# Fitting a nanobody to a helix and a strand edge

This site on antibiotic biosynthesis monooxygenase posed a mixed chemical problem. A helical stretch offered greasy side chains among charged ones, while a neighboring strand offered backbone hydrogen bonds. A binder had to cover the nonpolar surface without leaving polar groups stripped of water and partners.

The target sequence: MSSLKTTTAALATTLALGAGAILNGTEVHAAEPVETAAKVGLWVVLDAKSGKEEEVAKFLLGGRSVVEAEPGTTTWYAVRLSKTQFAIFDTFPNEAGRTAHLEGKVAAALMAKAPDMLQRPPSIEKIDVLAVKLSPSK

The starting nanobody: QLQLVESGGGLVQAGGSLRLSCTASGSAIYQGWFRQGPGKEREFVASIGLSGRDPYYADSVKGRFTISRDNAKNTLYLQMNSLKSEDTAVYYCAALQDVNRYSLTMHWGKGTRVTVSS

Folding the sequences together gives this model.
């Protein structure tokens, strides 16, 4: 039985299709591809103060668990660009999801810590997502 | 241009209460309340999500301050109870504002002064 729409089994299923392979409950209905759920995004740059670089990294590592509670955030990446510079790239299905994220707990926590750990306020850019590719799940 | 106007500051004795308001001239992505004490850098105080249900507080004010919002009035509130001398500051509200169609930056009100005397 490959009723993967609800199953959590780590099973390689047929790859016959690009549409909605199967994650109901997770599987496993013909789900919207991420391309249709990741239409707009943010590019946020963080410039750490000297001596605060690992504090910024630790903050970003902790942000993932908080963002998991945001149904309007499709993807969220926290990245390190250099010793002192970091970024967040995240995507949303629409402007409402982006606004909810900007008013959410991760954004609030960032703004709370920014004066102590960043050289300047975060640079925040609204972006359009032009294309998405995710590898199929195993 | 977004305008943010704080009000409700004043002189109050330690242990007292004040309620601050911040009204925006248009739609605002509120980032919350901040304050700047004498000789100090601006620091975060409290924020709340658009739904009015997800408040977040700095440790120094948790349990004493309550943030709320009224979306019909485009207004953010801060109820400050059990005030201490270390709460003396200019209090600001902040929201994100478009710099251009791609960029956002923090926009600040002019602030309202709170003085807590012993």
């Amino acid at each position: 039985m490959s009723s993967l729409k609800t199953t959590t089994a780590a099973l390689a299923t047929t790859l016959a299709l690009g549409a909605g392979a199967i994650l109901n409950g997770t599987e496993v209905h013909a789900a919207e591809p991420v391309e249709t759920a990741a239409k707009v995004g943010l590019w946020v740059v963080l410039d750490a103060k000297s001596g605060k670089e690992e504090e910024v990294a630790k903050f970003l590592l902790g942000g993932r668990s908080v963002v998991e509670a945001e149904p309007g955030t499709t993807t969220w990446y926290a990245v390190r660009l250099s010793k002192t510079q970091f970024a967040i790239f995240d995507t949303f299905p629409n402007e409402a999801g982006r606004t909810a994220h900007l008013e959410g707990k991760v954004a609030a926590a960032l703004m709370a810590k920014a004066p102590d750990m960043l050289q300047r306020p975060p640079s925040i850019e609204k972006i359009d997502v032009l294309a998405v590719k995710l590898s199929p799940s195993k | 241009q977004l305008q943010l106007v704080e009000s409700g500051g004043g002189l109050v004795q330690a242990g007292g209460s004040l309620r601050l308001s911040c009204t925006a001239s248009g739609s605002a992505i509120y980032q919350g309340w901040f304050r700047q004490g004498p000789g100090k850098e601006r620091e975060f105080v409290a924020s709340i999500g658009l739904s009015g249900r997800d408040p977040y507080y700095a440790d120094s004010v948790k349990g004493r301050f309550t943030i709320s919002r009224d979306n019909a009035k485009n207004t953010l509130y801060l109820q400050m109870n059990s005030l201490k001398s270390e709460d003396t500051a200019v209090y600001y509200c902040a929201a994100l504002q478009d710099v251009n169609r791609y960029s956002l930056t923090m926009h600040w009100g002019k602030g309202t002064r709170v003085t807590v005397s012993s």

None of these binders was made or assayed; all structures and binding effects are predictions. Each round altered the incumbent, the best design so far. Numbering is sequential along each chain, with no antibody scheme, and residues belong to the binder unless labeled as the target's.

## 1. Y102->R

Y102 formed a backbone-to-backbone hydrogen bond with target K126. With arginine there, the binder ended up binding better in the prediction and became the incumbent.

The backbone bond remained, S103 gained a hydrogen bond to target E125, and F44 and Y56 lost packing on target A112 and A108, respectively. A positive charge near the target's acidic E125 may have helped, though no salt bridge appeared.

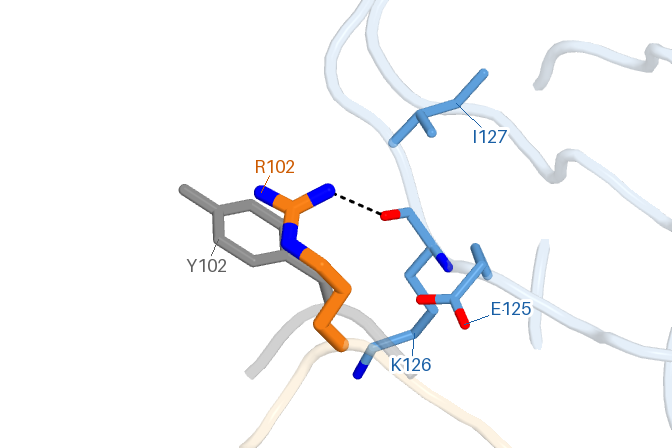
Y102->R beside target E125, K126 and I127, with the old side chain gray, the new one orange and target residues blue. Here and below, any dashes link polar atoms that lie close in one sampled model; the description keeps to bonds found in a majority of the models.

## 2. L104->V

L104 nestled against target L102, I124 and K126, and its backbone bonded to that of target I124. With valine present, the predicted hold loosened, so leucine stayed.

Valine kept the strand contacts but no longer reached target L102. It was probably too short to bridge strand and helix.

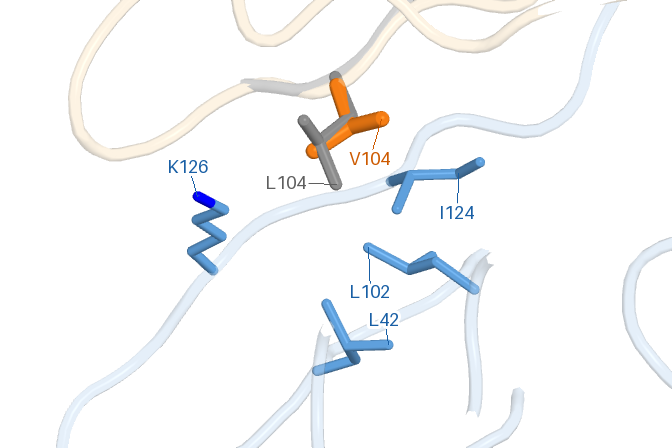
L104->V with target L42, L102, I124 and K126.

## 3. G49->R + D98->E

G49 grazed target E103, and D98 formed a salt bridge with target K126. Compared with the incumbent, the pair produced roughly equivalent computed binding and was not kept.

E98 preserved its bridge, and R49 added one to target E103. Exposed salt bridges often barely repay the cost of shedding water, which may explain the tie.

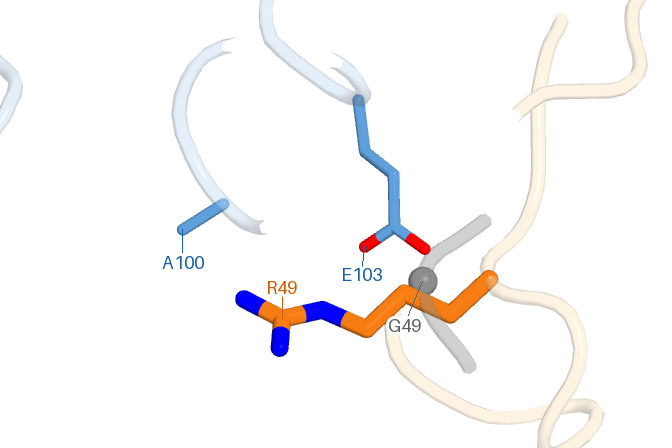
G49->R with target A100 and E103.

## 4. Y56->T

Y56 rested against target K105. Threonine, placed in the incumbent, left predicted binding about where it was, and tyrosine stayed.

The smaller side chain touched the same lysine, suggesting that this contact did not require a ring.

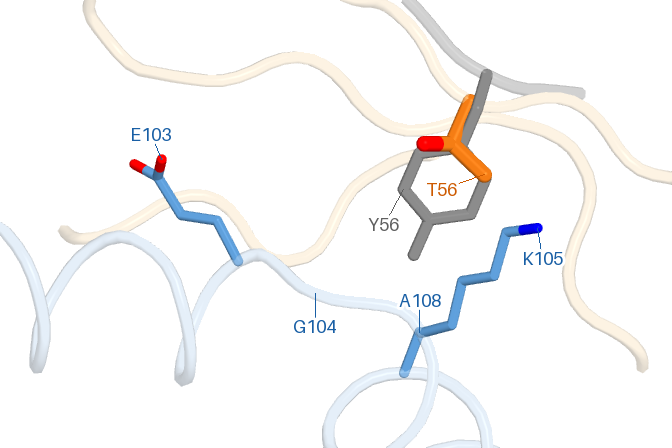
Y56->T with target E103, G104, K105 and A108.

## 5. S103->V

S103 was hydrogen-bonded to target E125. The binder bearing valine was predicted to engage about as tightly as the incumbent, which kept its place.

Valine gave up the bond and only brushed target I124 and E125, so that bond was apparently worth little.

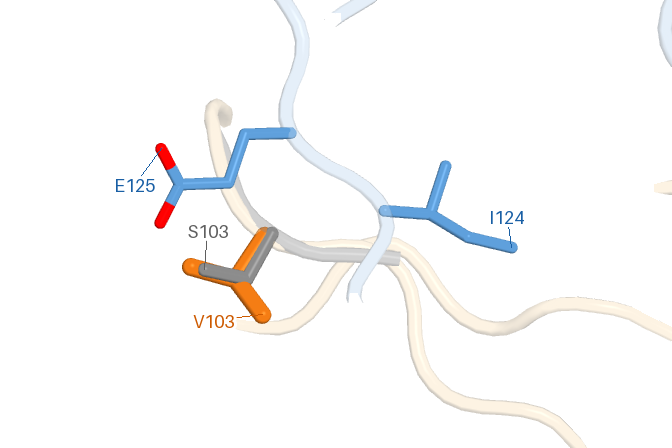
S103->V with target I124 and E125.

## 6. S47->T

S47 made only glancing contact with target E103. Following the substitution, modeled binding was essentially unaltered, and serine remained.

Threonine's contact was equally faint. Its extra methyl group presumably found nothing useful to cover.

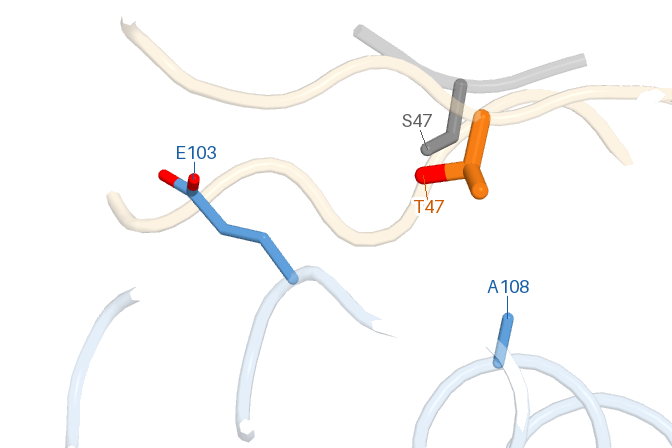
S47->T with target E103 and A108.

## 7. D98->K + L104->Q

D98 paired with target K126, while L104 lay against that lysine and target L102 and I124. This variant ended up binding far worse in the prediction and was discarded.

It could not be placed reliably on the target, so its contacts were unknown. Lysine may have repelled target K126, and polar glutamine may have suited the greasy patch poorly, but their effects could not be separated.

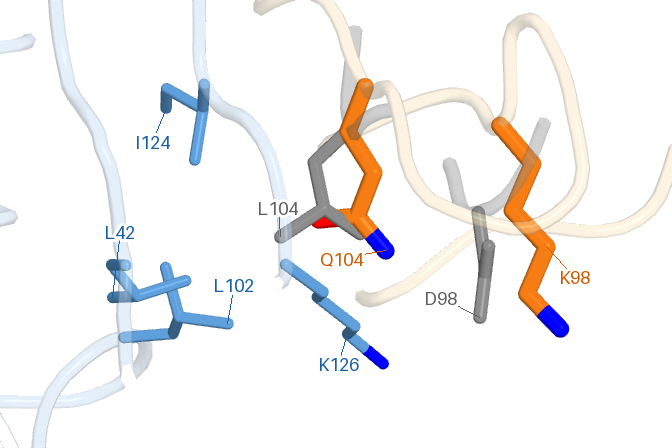
D98->K + L104->Q with target L42, L102, I124 and K126.

## 8. Y30->H

Y30 scarcely reached target E103. Once histidine was present, the computed hold tightened, and this design became the incumbent.

H30 hydrogen-bonded to the backbone of target L102 and settled against target E103, A108 and M111. Elsewhere, S51 gained a hydrogen bond to target E103, and W108 met target P115. The compact ring, with its hydrogen-bonding nitrogens, probably fitted against the helix where tyrosine could not.

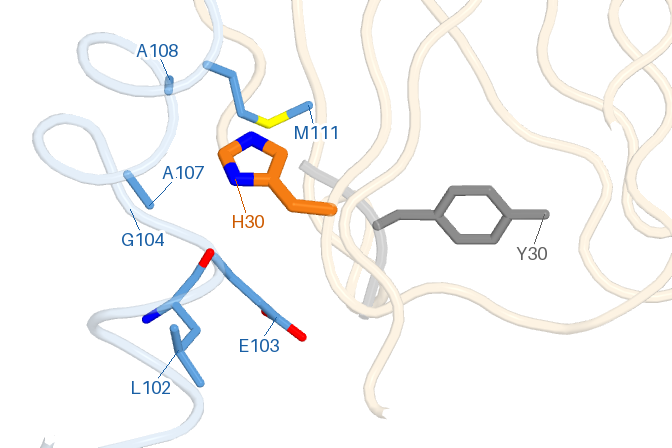
Y30->H with target L102, E103, G104, A107, A108 and M111.

## 9. S103->I + L104->I

S103 bonded to target E125, and L104 spanned target L102, I124 and K126. Against the incumbent, the two isoleucines produced tighter predicted binding, and both were carried forward.

I103 traded the hydrogen bond for packing on target E125, while I104 kept all of leucine's partners. L96 reached target M111, and W108 bonded to that methionine's backbone and touched target A114, although S51 lost its bond. Isoleucine favors extended backbones, so the pair may have steadied the strand pairing, but neither could be credited alone.

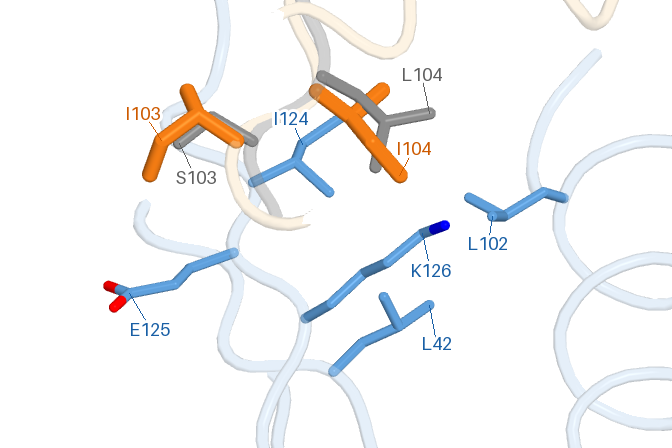
S103->I + L104->I with target L42, L102, I124, E125 and K126.

## 10. H30->I

H30 bonded to the backbone of target L102 and lay against target L102, E103, A108 and M111. Isoleucine shifted predicted binding sharply for the worse and was dropped.

I30 found no lasting contact, and L50 and W108 lost hydrogen bonds to the target. A branched hydrocarbon apparently could not replace a flat, polar ring.

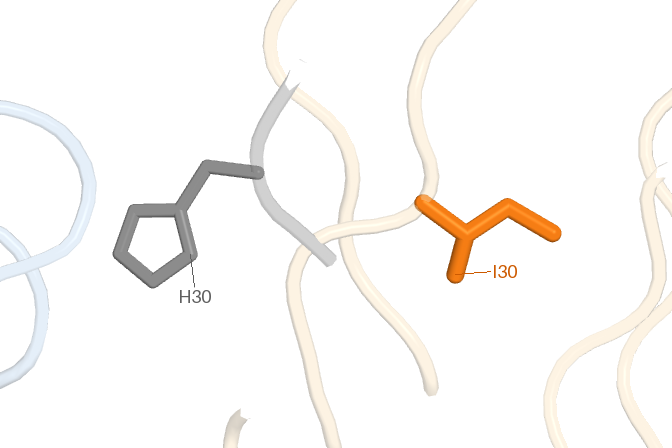
H30->I, with the old binder laid onto the new pose and no target residue close enough to draw.

## 11. S51->R

S51 now only skimmed target E103. The binder bearing arginine was predicted to engage far less tightly than the incumbent, so serine stayed.

Despite the nearby acid, R51 made no stable contact, while R42 and W108 lost contacts along the target helix. Arginine's bulk may have disturbed the binder's seating, but the local contacts did not explain so large a drop.

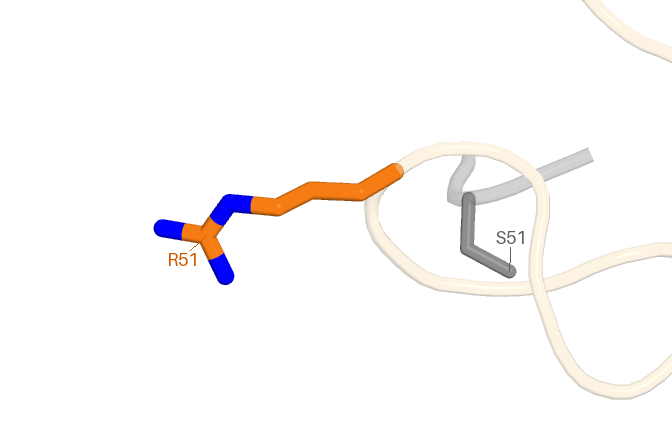
S51->R, with no target residue close enough to draw.

## 12. M106->I

M106 sat among target L110, M111 and P122. Following the substitution, computed binding was greatly reduced, and methionine was retained.

I106 touched target M111, P122 and I124 but missed target L110, and H30 lost its hydrogen bond. Methionine's long, flexible chain probably reached where a branched one could not.

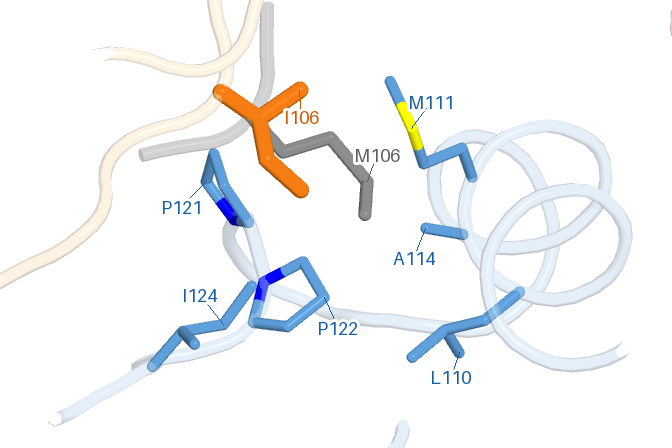
M106->I with target L110, M111, A114, P121, P122 and I124.

## 13. H30->I + S51->R

H30 gripped the helix around target L102, and S51 grazed target E103. With the substitutions combined, predicted binding ended up far worse, and the incumbent stood.

Neither new residue held a steady contact, and W108 lost its hydrogen bond and some packing. Each substitution had been damaging alone, and evidently neither rescued the other.

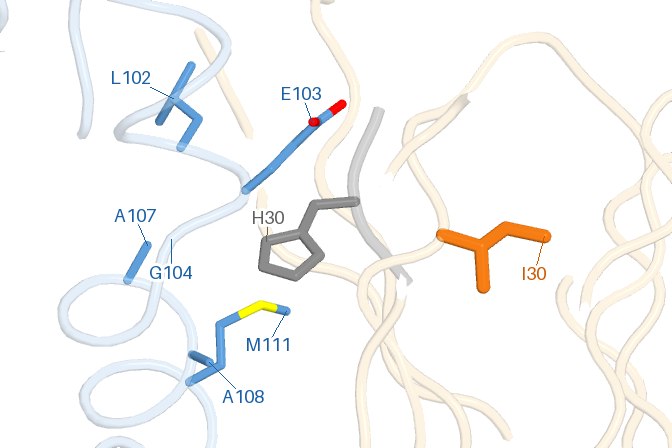
H30->I with target L102, E103, G104, A107, A108 and M111.

## 14. I103->R

I103 leaned on target E125. With arginine present, the modeled hold loosened, so isoleucine stayed.

R103 merely brushed target I124 and E125 without forming a salt bridge, and W108 lost its hydrogen bond. The binder seemed to have surrendered packing for a charge that found no partner.

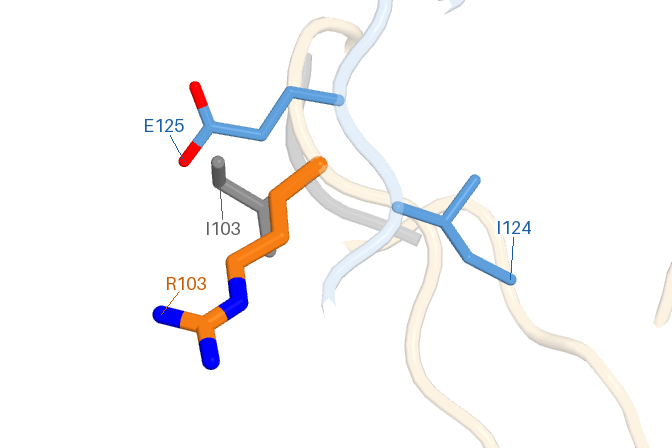
I103->R with target I124 and E125.

## 15. R102->D

R102 paired backbone to backbone with target K126. Compared with the incumbent, aspartate produced much looser predicted binding and was rejected.

The backbone bond survived, but W108 slipped off target A114 and P121. Repulsion from target E125 was a plausible cause, consistent with arginine's earlier advantage over neutral tyrosine.

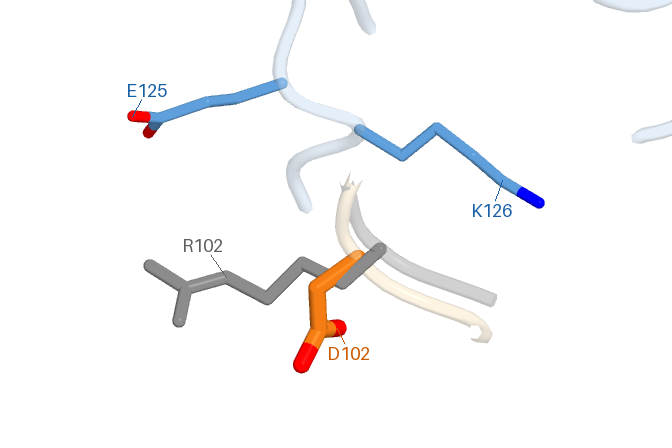
R102->D with target E125 and K126.

## 16. Y56->E + R102->H

Y56 lay against target K105, and R102 shared its backbone bond with target K126. Placed in the incumbent, the pair shifted computed binding very unfavorably and was not adopted.

Both contacts persisted, but H30, M106 and W108 each lost some hold on the helix. Removing a positive charge and adding a negative one may have hurt near the target's glutamates, though neither substitution was tried alone.

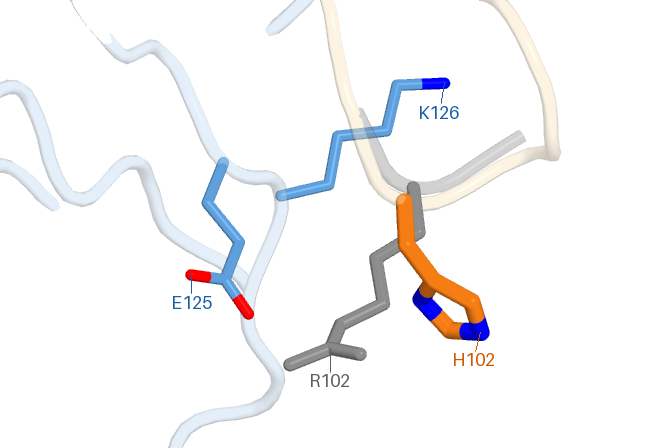
R102->H with target E125 and K126.

## 17. M106->V

M106 contacted target L110, M111 and P122. The binder bearing valine was predicted to engage far less tightly than the incumbent and was set aside.

V106 reached only target M111, while H30 lost its hydrogen bond and I104 lost target L102. As with isoleucine, a shorter, branched chain seemed unable to fill this space.

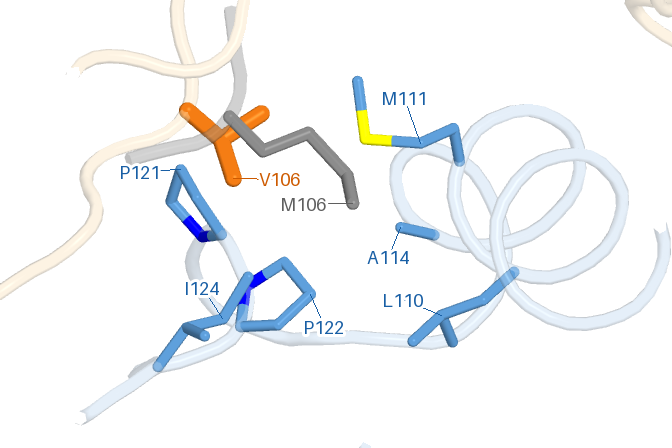
M106->V with target L110, M111, A114, P121, P122 and I124.

## What this target wants

The best design came from round 9 and carried Y30->H + Y102->R + S103->I + L104->I. Its predicted binding was far better than the starting nanobody's, with moderate confidence in the modeled interface.

Its sequence: QLQLVESGGGLVQAGGSLRLSCTASGSAIHQGWFRQGPGKEREFVASIGLSGRDPYYADSVKGRFTISRDNAKNTLYLQMNSLKSEDTAVYYCAALQDVNRRIITMHWGKGTRVTVSS

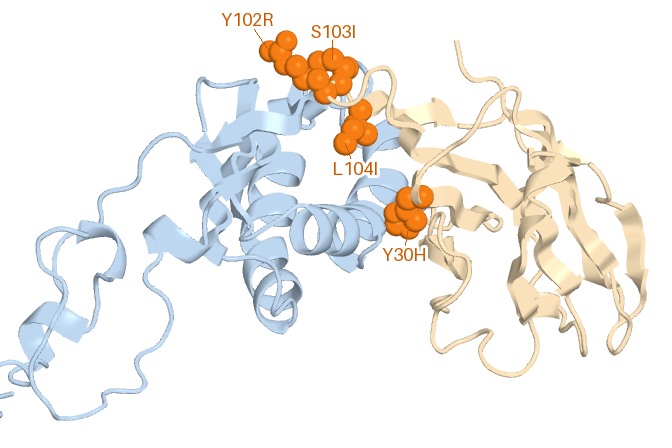
The whole final complex, with the target pale blue, the binder pale orange and side chains that differ from the start as orange spheres.

Along the helix, the predictions favored histidine at binder position 30, able both to pack and to bond with the backbone of target L102. At 106 they favored long, flexible methionine, reaching target L110, M111 and P122. F34, L96 and W108 also surrounded target M111, though they were never varied.

Along the strand, they favored backbone pairing through binder positions 102 and 104, with a positive side chain at 102 and a hydrophobic one at 104 long enough to reach target L102. Isoleucines at 103 and 104 helped as a pair. Either acid at 98 kept the salt bridge to target K126, while 47 and 56 tolerated threonine.

The predictions argued against isoleucine at 30, shorter branched residues at 106, valine at 104, aspartate at 102, and arginine at 51 or 103, where a nearby target glutamate was not enough to yield a salt bridge. They also disfavored the combinations D98->K + L104->Q and Y56->E + R102->H.